How does a binder grip a helical surface where oily and charged side chains sit side by side? This site on the bacterial chaperone Skp mixes leucines and phenylalanines with glutamines, glutamates and lysines, so covering the hydrophobic groups risks taking water away from their polar neighbors.

The Skp target sequence: MRSALLVAFGVFVLAQSAQAEELKVGYVDMARALNEVEEGKAARAKLESDFKNKQKELDGMQNQLKAKQAEFEKRKAMMKEDVRDAKLEEMQRDFLELQQTYARLQQELLGEREKLTMSIAGRITKIVDKIGDRDAYHIILNIGDTVLYYKRHQDITDDVVKMYNSQHGKK

The starting binder, a nanobody: QVQLQESGGGLVQAGGSLRLSCAASGSISSFSLVTWYRQAPGKQREWVATMLWDGSTYYASSVEGRFTLSRDNAKNTVYLQMNSLKPEDTAVYYCNLMQLPGNYWGQGTQVTVSS

Numbering is sequential along each chain rather than by an antibody scheme. Every structure and binding outcome here comes from computation, not experiment. Each design makes substitutions in the current lead, which at first is the starting nanobody.

## Design 1: Q99Y

Is predicted binding to Skp diminished in the Q99Y variant? Yes, it is diminished. The binder's Q99, in the CDR3 loop, hydrogen-bonds through its backbone to Skp's own Q99. Tyrosine has the same backbone atoms, so that contact doesn't explain why the variant lacks a reliable pose.

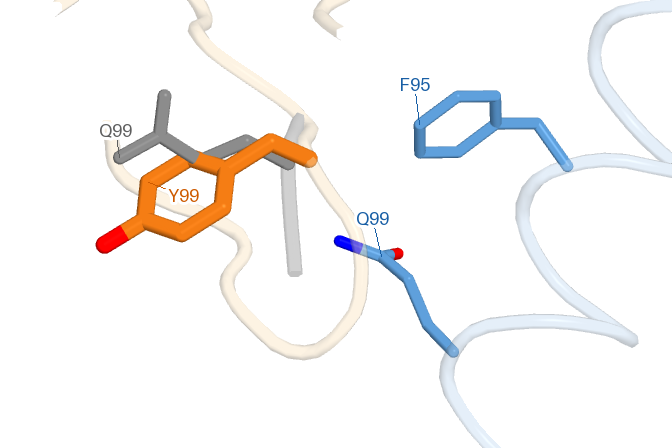
Q99Y laid onto the earlier pose, with the old side chain gray, the new one orange, and Skp's F95 and Q99 blue. These views use one predicted model apiece and draw its polar contacts as dashes; the text counts only contacts that most of the models share.

## Design 2: F31I and T50F

True or false: F31I with T50F would cost the binder some predicted binding. True, binding is lost in the model. F31, in CDR1, rests against Skp's Q62, K66, F95 and L98, while T50, in CDR2, touches Skp's L88 and hydrogen-bonds to its Q92. Losing either the ring or the hydroxyl could explain why the pose becomes uncertain.

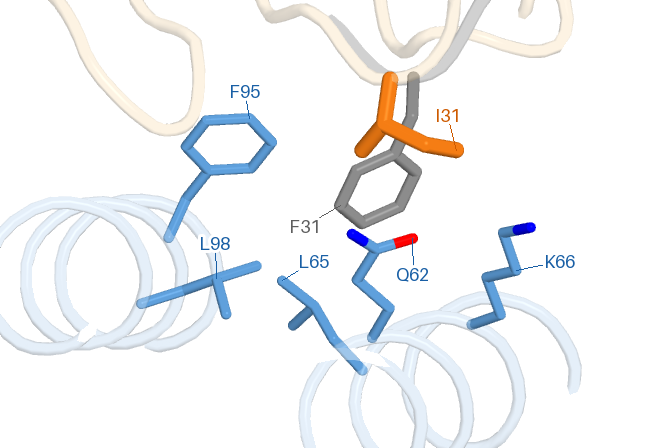
F31I laid onto the earlier pose, beside Skp's Q62, L65, K66, F95 and L98.

## Design 3: L52F

If L52F were made, would predicted binding suffer? No, it would improve greatly. Leucine at this CDR2 position contacts Skp's Q69 and L88. Phenylalanine keeps both and also reaches Skp's M91, probably because its larger ring fills the hydrophobic space more completely.

Nearby, the binder's Y58 gains a hydrogen bond to Skp's Q69 and contact with its K76. The binder's S61 loses a backbone hydrogen bond to Skp's E81, but the binder's E64 is no longer close to that like charge. This design becomes the current lead.

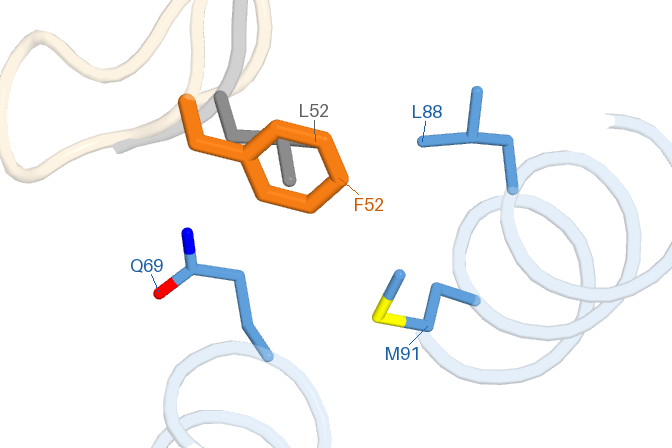
L52F with Skp's Q69, L88 and M91.

## Design 4: Y59W and M98E

Is Y59W with M98E predicted to be better, worse or tied? Far worse. Y59, in CDR2, bonds to Skp's R84 through its backbone, and M98, in CDR3, lies against Skp's F95, L96 and Q99. No dependable pose emerges. Burying glutamate's charge against an oily patch is a likely cost, though tryptophan's bulk may contribute.

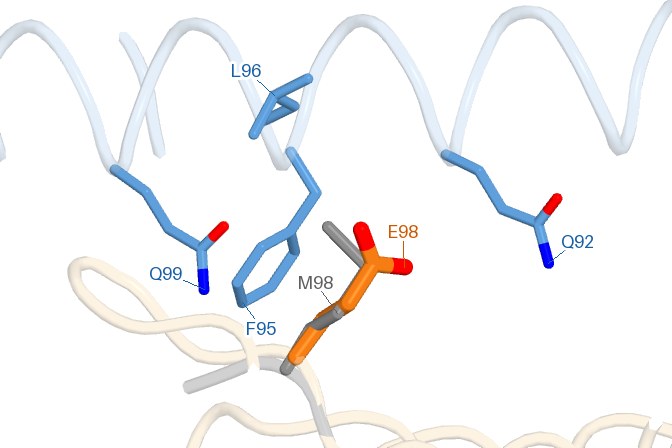
M98E laid onto the earlier pose, near Skp's Q92, F95, L96 and Q99.

## Design 5: T35K and Y58F

Is modelled binding diminished with T35K and Y58F? Yes, severely. T35, in CDR1, only grazes Skp's Q92. Y58 hydrogen-bonds to Skp's Q69 and E73 while leaning on its F72, K76 and L88. Phenylalanine lacks the bonding hydroxyl, and lysine adds length and charge, so either could be why the model cannot place this variant.

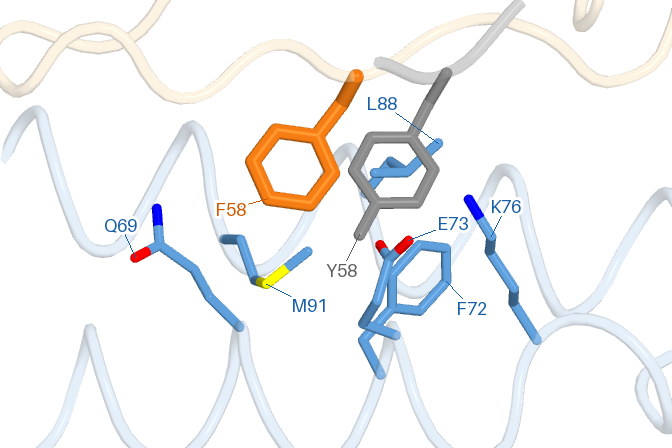
Y58F among Skp's Q69, F72, E73, K76, L88 and M91.

## Design 6: F52H and G102N

True or false: F52H with G102N would weaken predicted binding. True, and by a lot. The lead's F52 meets Skp's Q69, L88 and M91, and the backbone of G102, in CDR3, bonds to Skp's Q99. The variant has no settled pose. Histidine may be too polar for the first site, or asparagine may disturb a turn that suits glycine.

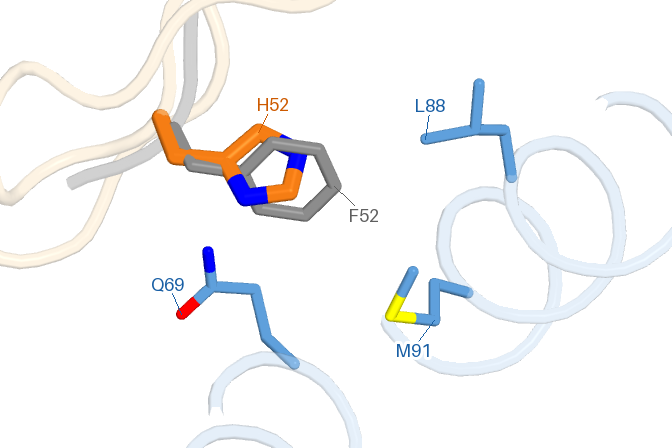
F52H laid onto the earlier pose, with Skp's Q69, L88 and M91.

## Design 7: L33F and L100A

If L33F and L100A were made, would computed binding suffer? Yes, badly. L33, in CDR1, sits against Skp's Q92 and F95, and L100, in CDR3, against Skp's L98, Q99 and Y102. The binder's placement becomes unreliable, perhaps because phenylalanine crowds one patch or alanine leaves a gap in the other.

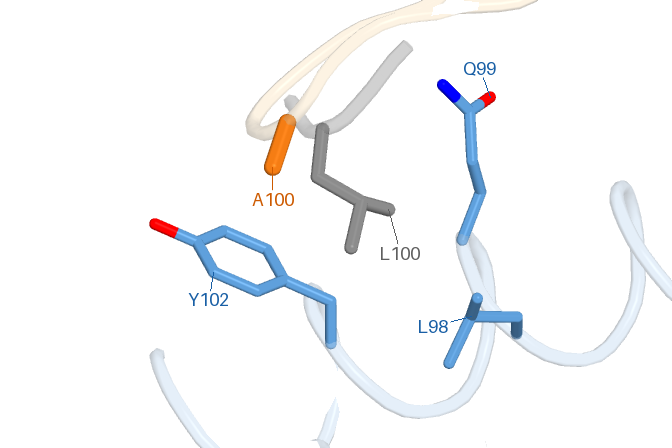
L100A beside Skp's L98, Q99 and Y102.

## Design 8: S32R

Better, worse or tie: what is the prediction for S32R? Much worse. Serine at this CDR1 position just brushes Skp's F95. Arginine forms a salt bridge with Skp's D59, but with the binder in a different pose. The new charge pair apparently fails to make up for leaving the earlier arrangement.

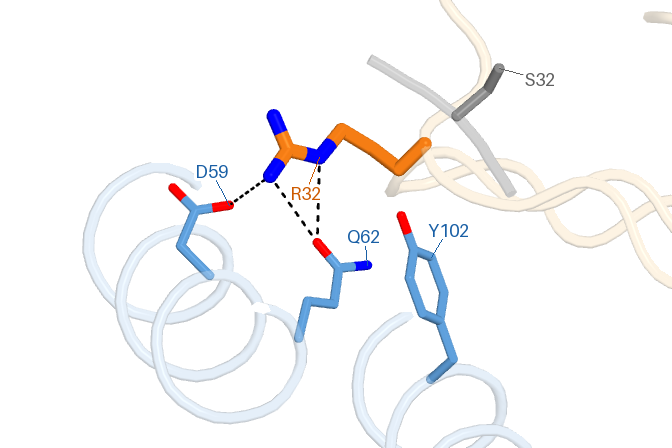
S32R with the old binder laid onto the new pose, near Skp's D59, Q62 and Y102.

## Design 9: F31V and Y59R

Is predicted binding diminished with F31V and Y59R? Yes, sharply, and no convincing pose remains. Valine is probably too small to span Skp's Q62, K66, F95 and L98 as F31 does. Arginine also brings a positive charge to a position whose backbone bonds to Skp's R84, so repulsion may share the blame.

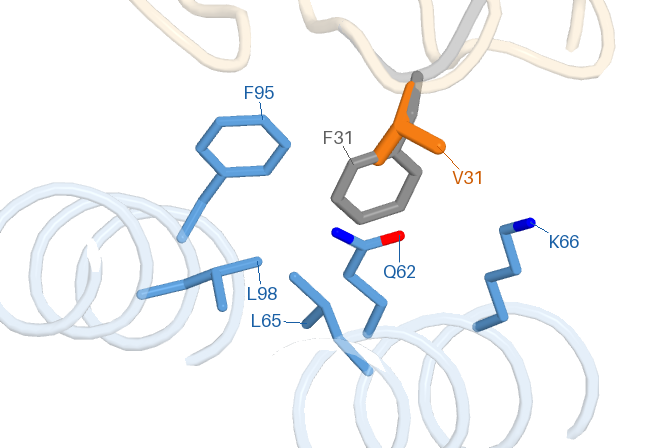
F31V with Skp's Q62, L65, K66, F95 and L98.

## Design 10: T35S

True or false: T35S would cost some predicted binding. False; it stays about the same. Threonine makes only glancing contact with Skp's Q92, and serine has no consistent contact with the target. The missing methyl group seems to matter little, and the current lead keeps T35.

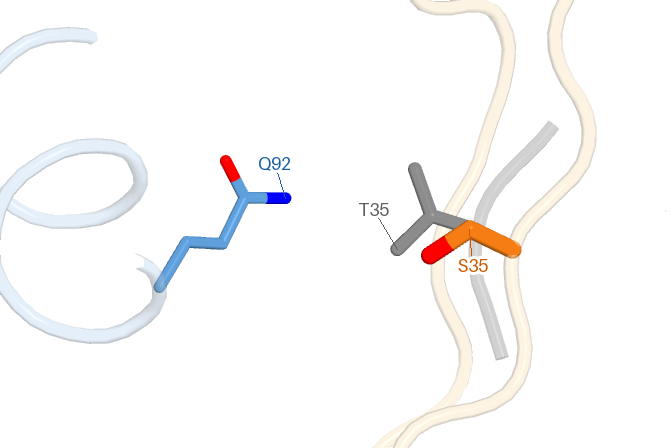
T35S beside Skp's Q92.

## Design 11: L33I and N103T

If L33I and N103T were made, would modelled binding suffer? No, it would improve. Isoleucine keeps leucine's contact with Skp's F95 but gives up Skp's Q92, which the binder's M98 now touches. In CDR3, T103 hydrogen-bonds to Skp's Q99, which asparagine only skimmed. The gain could come from that bond or from rearranged packing, and both substitutions join L52F in the current lead.

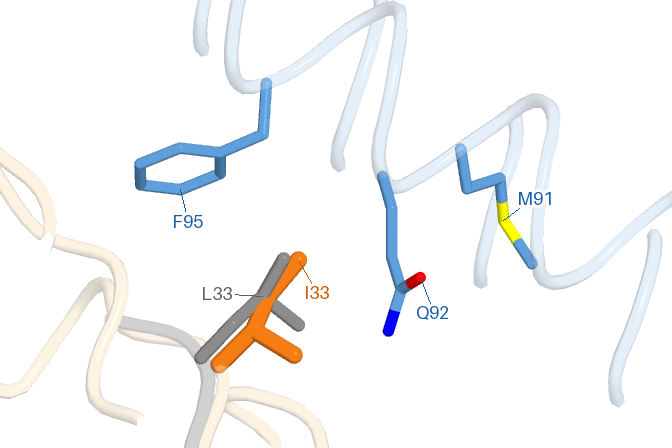
L33I with Skp's M91, Q92 and F95.

## Design 12: F31S and P101Y

Is F31S with P101Y predicted to be better, worse or tied? Worse by a wide margin. The binder shifts to another pose. In place of F31's contacts around Skp's F95, serine touches Skp's Q55 and makes a backbone hydrogen bond to its Y102. In CDR3, position 101 trades Skp's Y102 for its L109, L110 and R113. These new contacts appear to be a poor exchange.

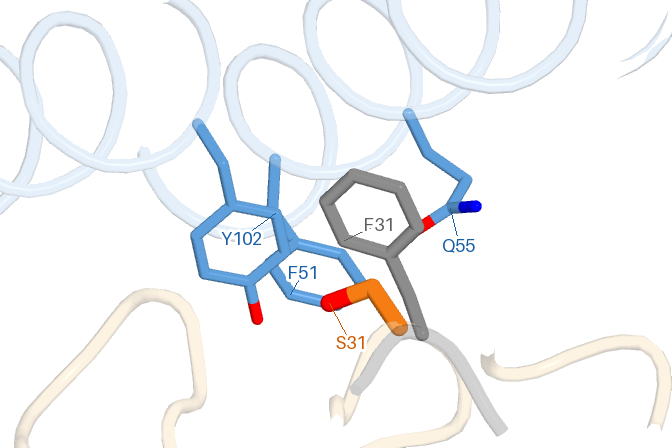
F31S with the old binder laid onto the new pose, near Skp's F51, Q55 and Y102.

## Design 13: F31S and Q99L

Is computed binding diminished with F31S and Q99L? Yes, greatly, and the pose is unresolved. Small, polar serine probably cannot cover Skp's F95 and L98 as phenylalanine does. Leucine could in principle keep the backbone bond to Skp's Q99, but its effect cannot be separated here.

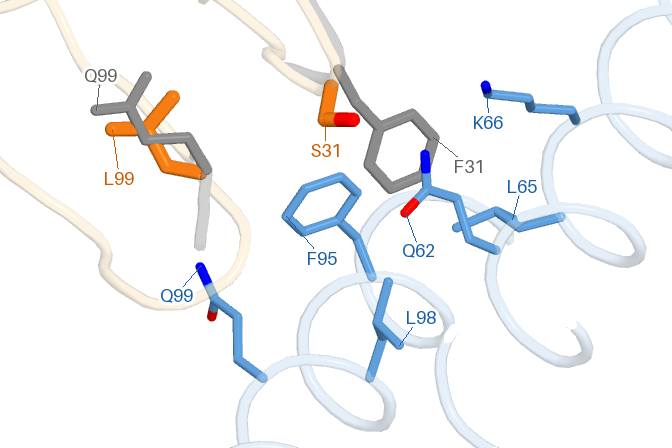
F31S and Q99L laid onto the earlier pose, with Skp's Q62, L65, K66, F95, L98 and Q99.

## Design 14: S32M and Q99Y

True or false: S32M with Q99Y would reduce predicted binding. True, steeply. The binder's S32 hardly meets Skp's F95, and its Q99 bonds to Skp's Q99 through the backbone, so direct contacts say little about why no firm pose survives. The larger side chains may distort their loops.

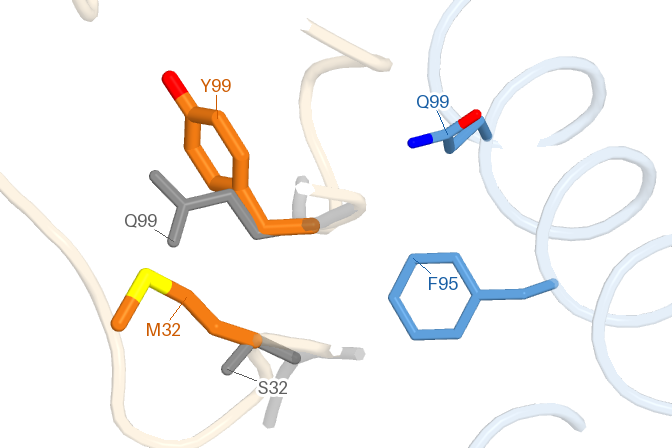
Q99Y and S32M laid onto the earlier pose, beside Skp's F95 and Q99.

## Design 15: S56G and Y58R

If S56G and Y58R were made, would predicted binding suffer? Yes, heavily, with no trustworthy pose. S56, in CDR2, lightly touches Skp's Q69 and E73, whereas Y58 bonds to both and lies against Skp's F72, K76 and L88. Flexible arginine may be a poor replacement for that ring, and glycine may loosen the loop.

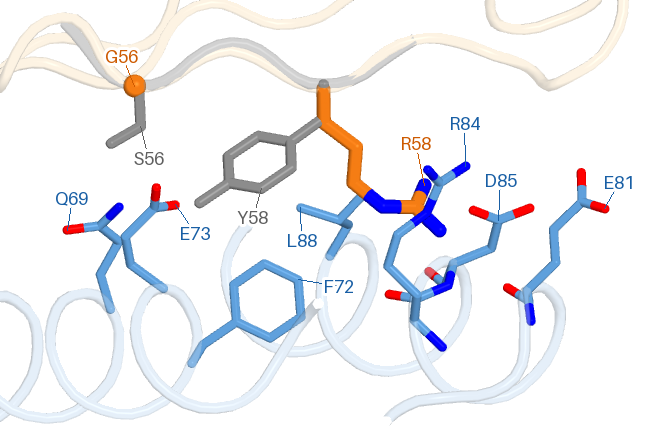
Y58R and S56G laid onto the earlier pose, among Skp's Q69, F72, E73, E81, R84, D85 and L88.

## Design 16: F31Y

Better, worse or tie: what is the prediction for F31Y? Far worse. Tyrosine adds just a hydroxyl to the ring nestled among Skp's Q62, K66, F95 and L98, yet the model can no longer place the binder with confidence. This suggests a snug site with no room or bonding partner for a polar tip.

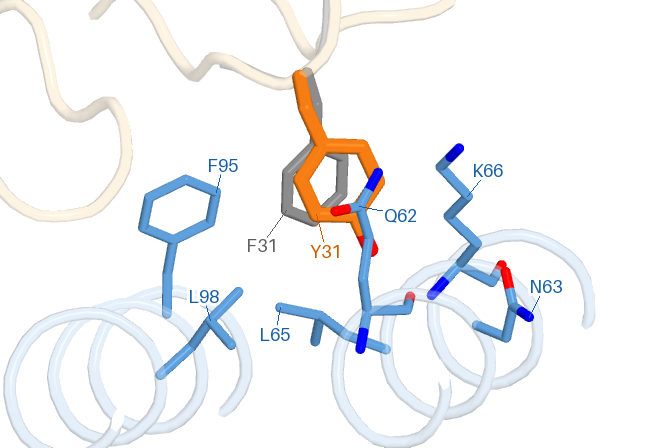
F31Y laid onto the earlier pose, with Skp's Q62, N63, L65, K66, F95 and L98.

## Design 17: S56R and Y58H

Is predicted binding diminished with S56R and Y58H? No, it is enhanced. Where serine made faint contact, arginine lies against Skp's E73, plausibly helped by their opposite charges. Histidine loses tyrosine's hydrogen bond to Skp's Q69 but keeps the one to E73, along with the contacts to Skp's F72, K76 and L88. Neither substitution is tested alone, and both enter the current lead.

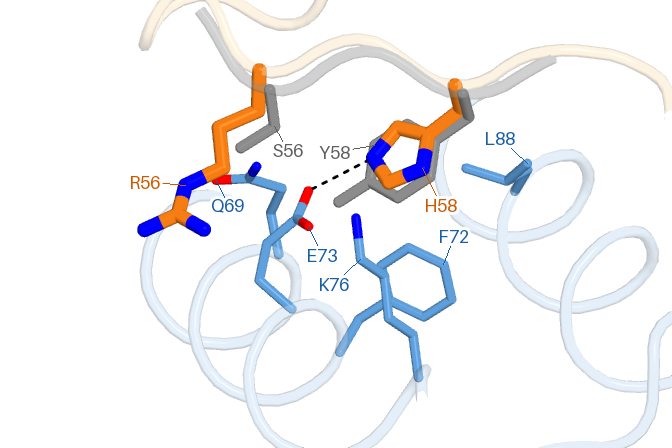
Y58H and S56R with Skp's Q69, F72, E73, K76 and L88.

## Design 18: I33T

True or false: I33T would cost some predicted binding. True, a great deal of it. In the current lead, I33 touches both Q92 and F95 of Skp, and with threonine the pose becomes doubtful. Both side chains branch near the backbone, so the likely problem is a smaller, more polar group facing Skp's F95.

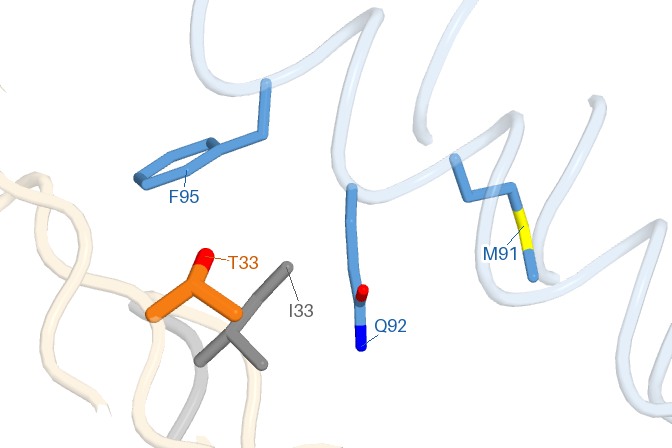
I33T beside Skp's M91, Q92 and F95.

## What Skp asks of a binder

The best design overall is design 17, which carries L33I, L52F, S56R, Y58H and N103T. It has a confidently modelled interface and is predicted to bind far better than the starting nanobody.

Its sequence: QVQLQESGGGLVQAGGSLRLSCAASGSISSFSIVTWYRQAPGKQREWVATMFWDGRTHYASSVEGRFTLSRDNAKNTVYLQMNSLKPEDTAVYYCNLMQLPGTYWGQGTQVTVSS

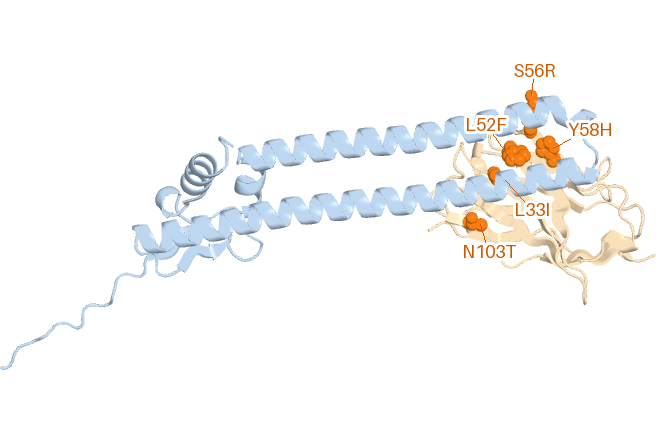
The whole final complex, with Skp pale blue, the binder pale orange, and side chains that differ from the start as orange spheres.

The predictions favor closely fitted hydrophobic side chains over Skp's L88, M91, F95 and L98. The clearest evidence comes from single substitutions in the binder: phenylalanine beats leucine at 52 and tyrosine at 31, and isoleucine beats threonine at 33. The binder's W47, W53, M98, L100 and P101 extend this surface, though none is tested alone.

Around that core, the models favor polar partners. Position 58 seems to want a ring that can also hydrogen-bond to Skp's E73, with histidine doing well alongside arginine at 56. Skp's Q99 bonds to the CDR3 backbone and to threonine at 103. Position 35 tolerates serine in an earlier lead, although its threonine bonds to Skp's Q92 in the final model.

The predictions argue against making the core contacts smaller or more polar, and against enlarging the binder's S32 or putting tyrosine at its position 99. Both designs that gain new contacts by shifting pose fare much worse, so the favored route is to improve the fit within the pose the binder already has.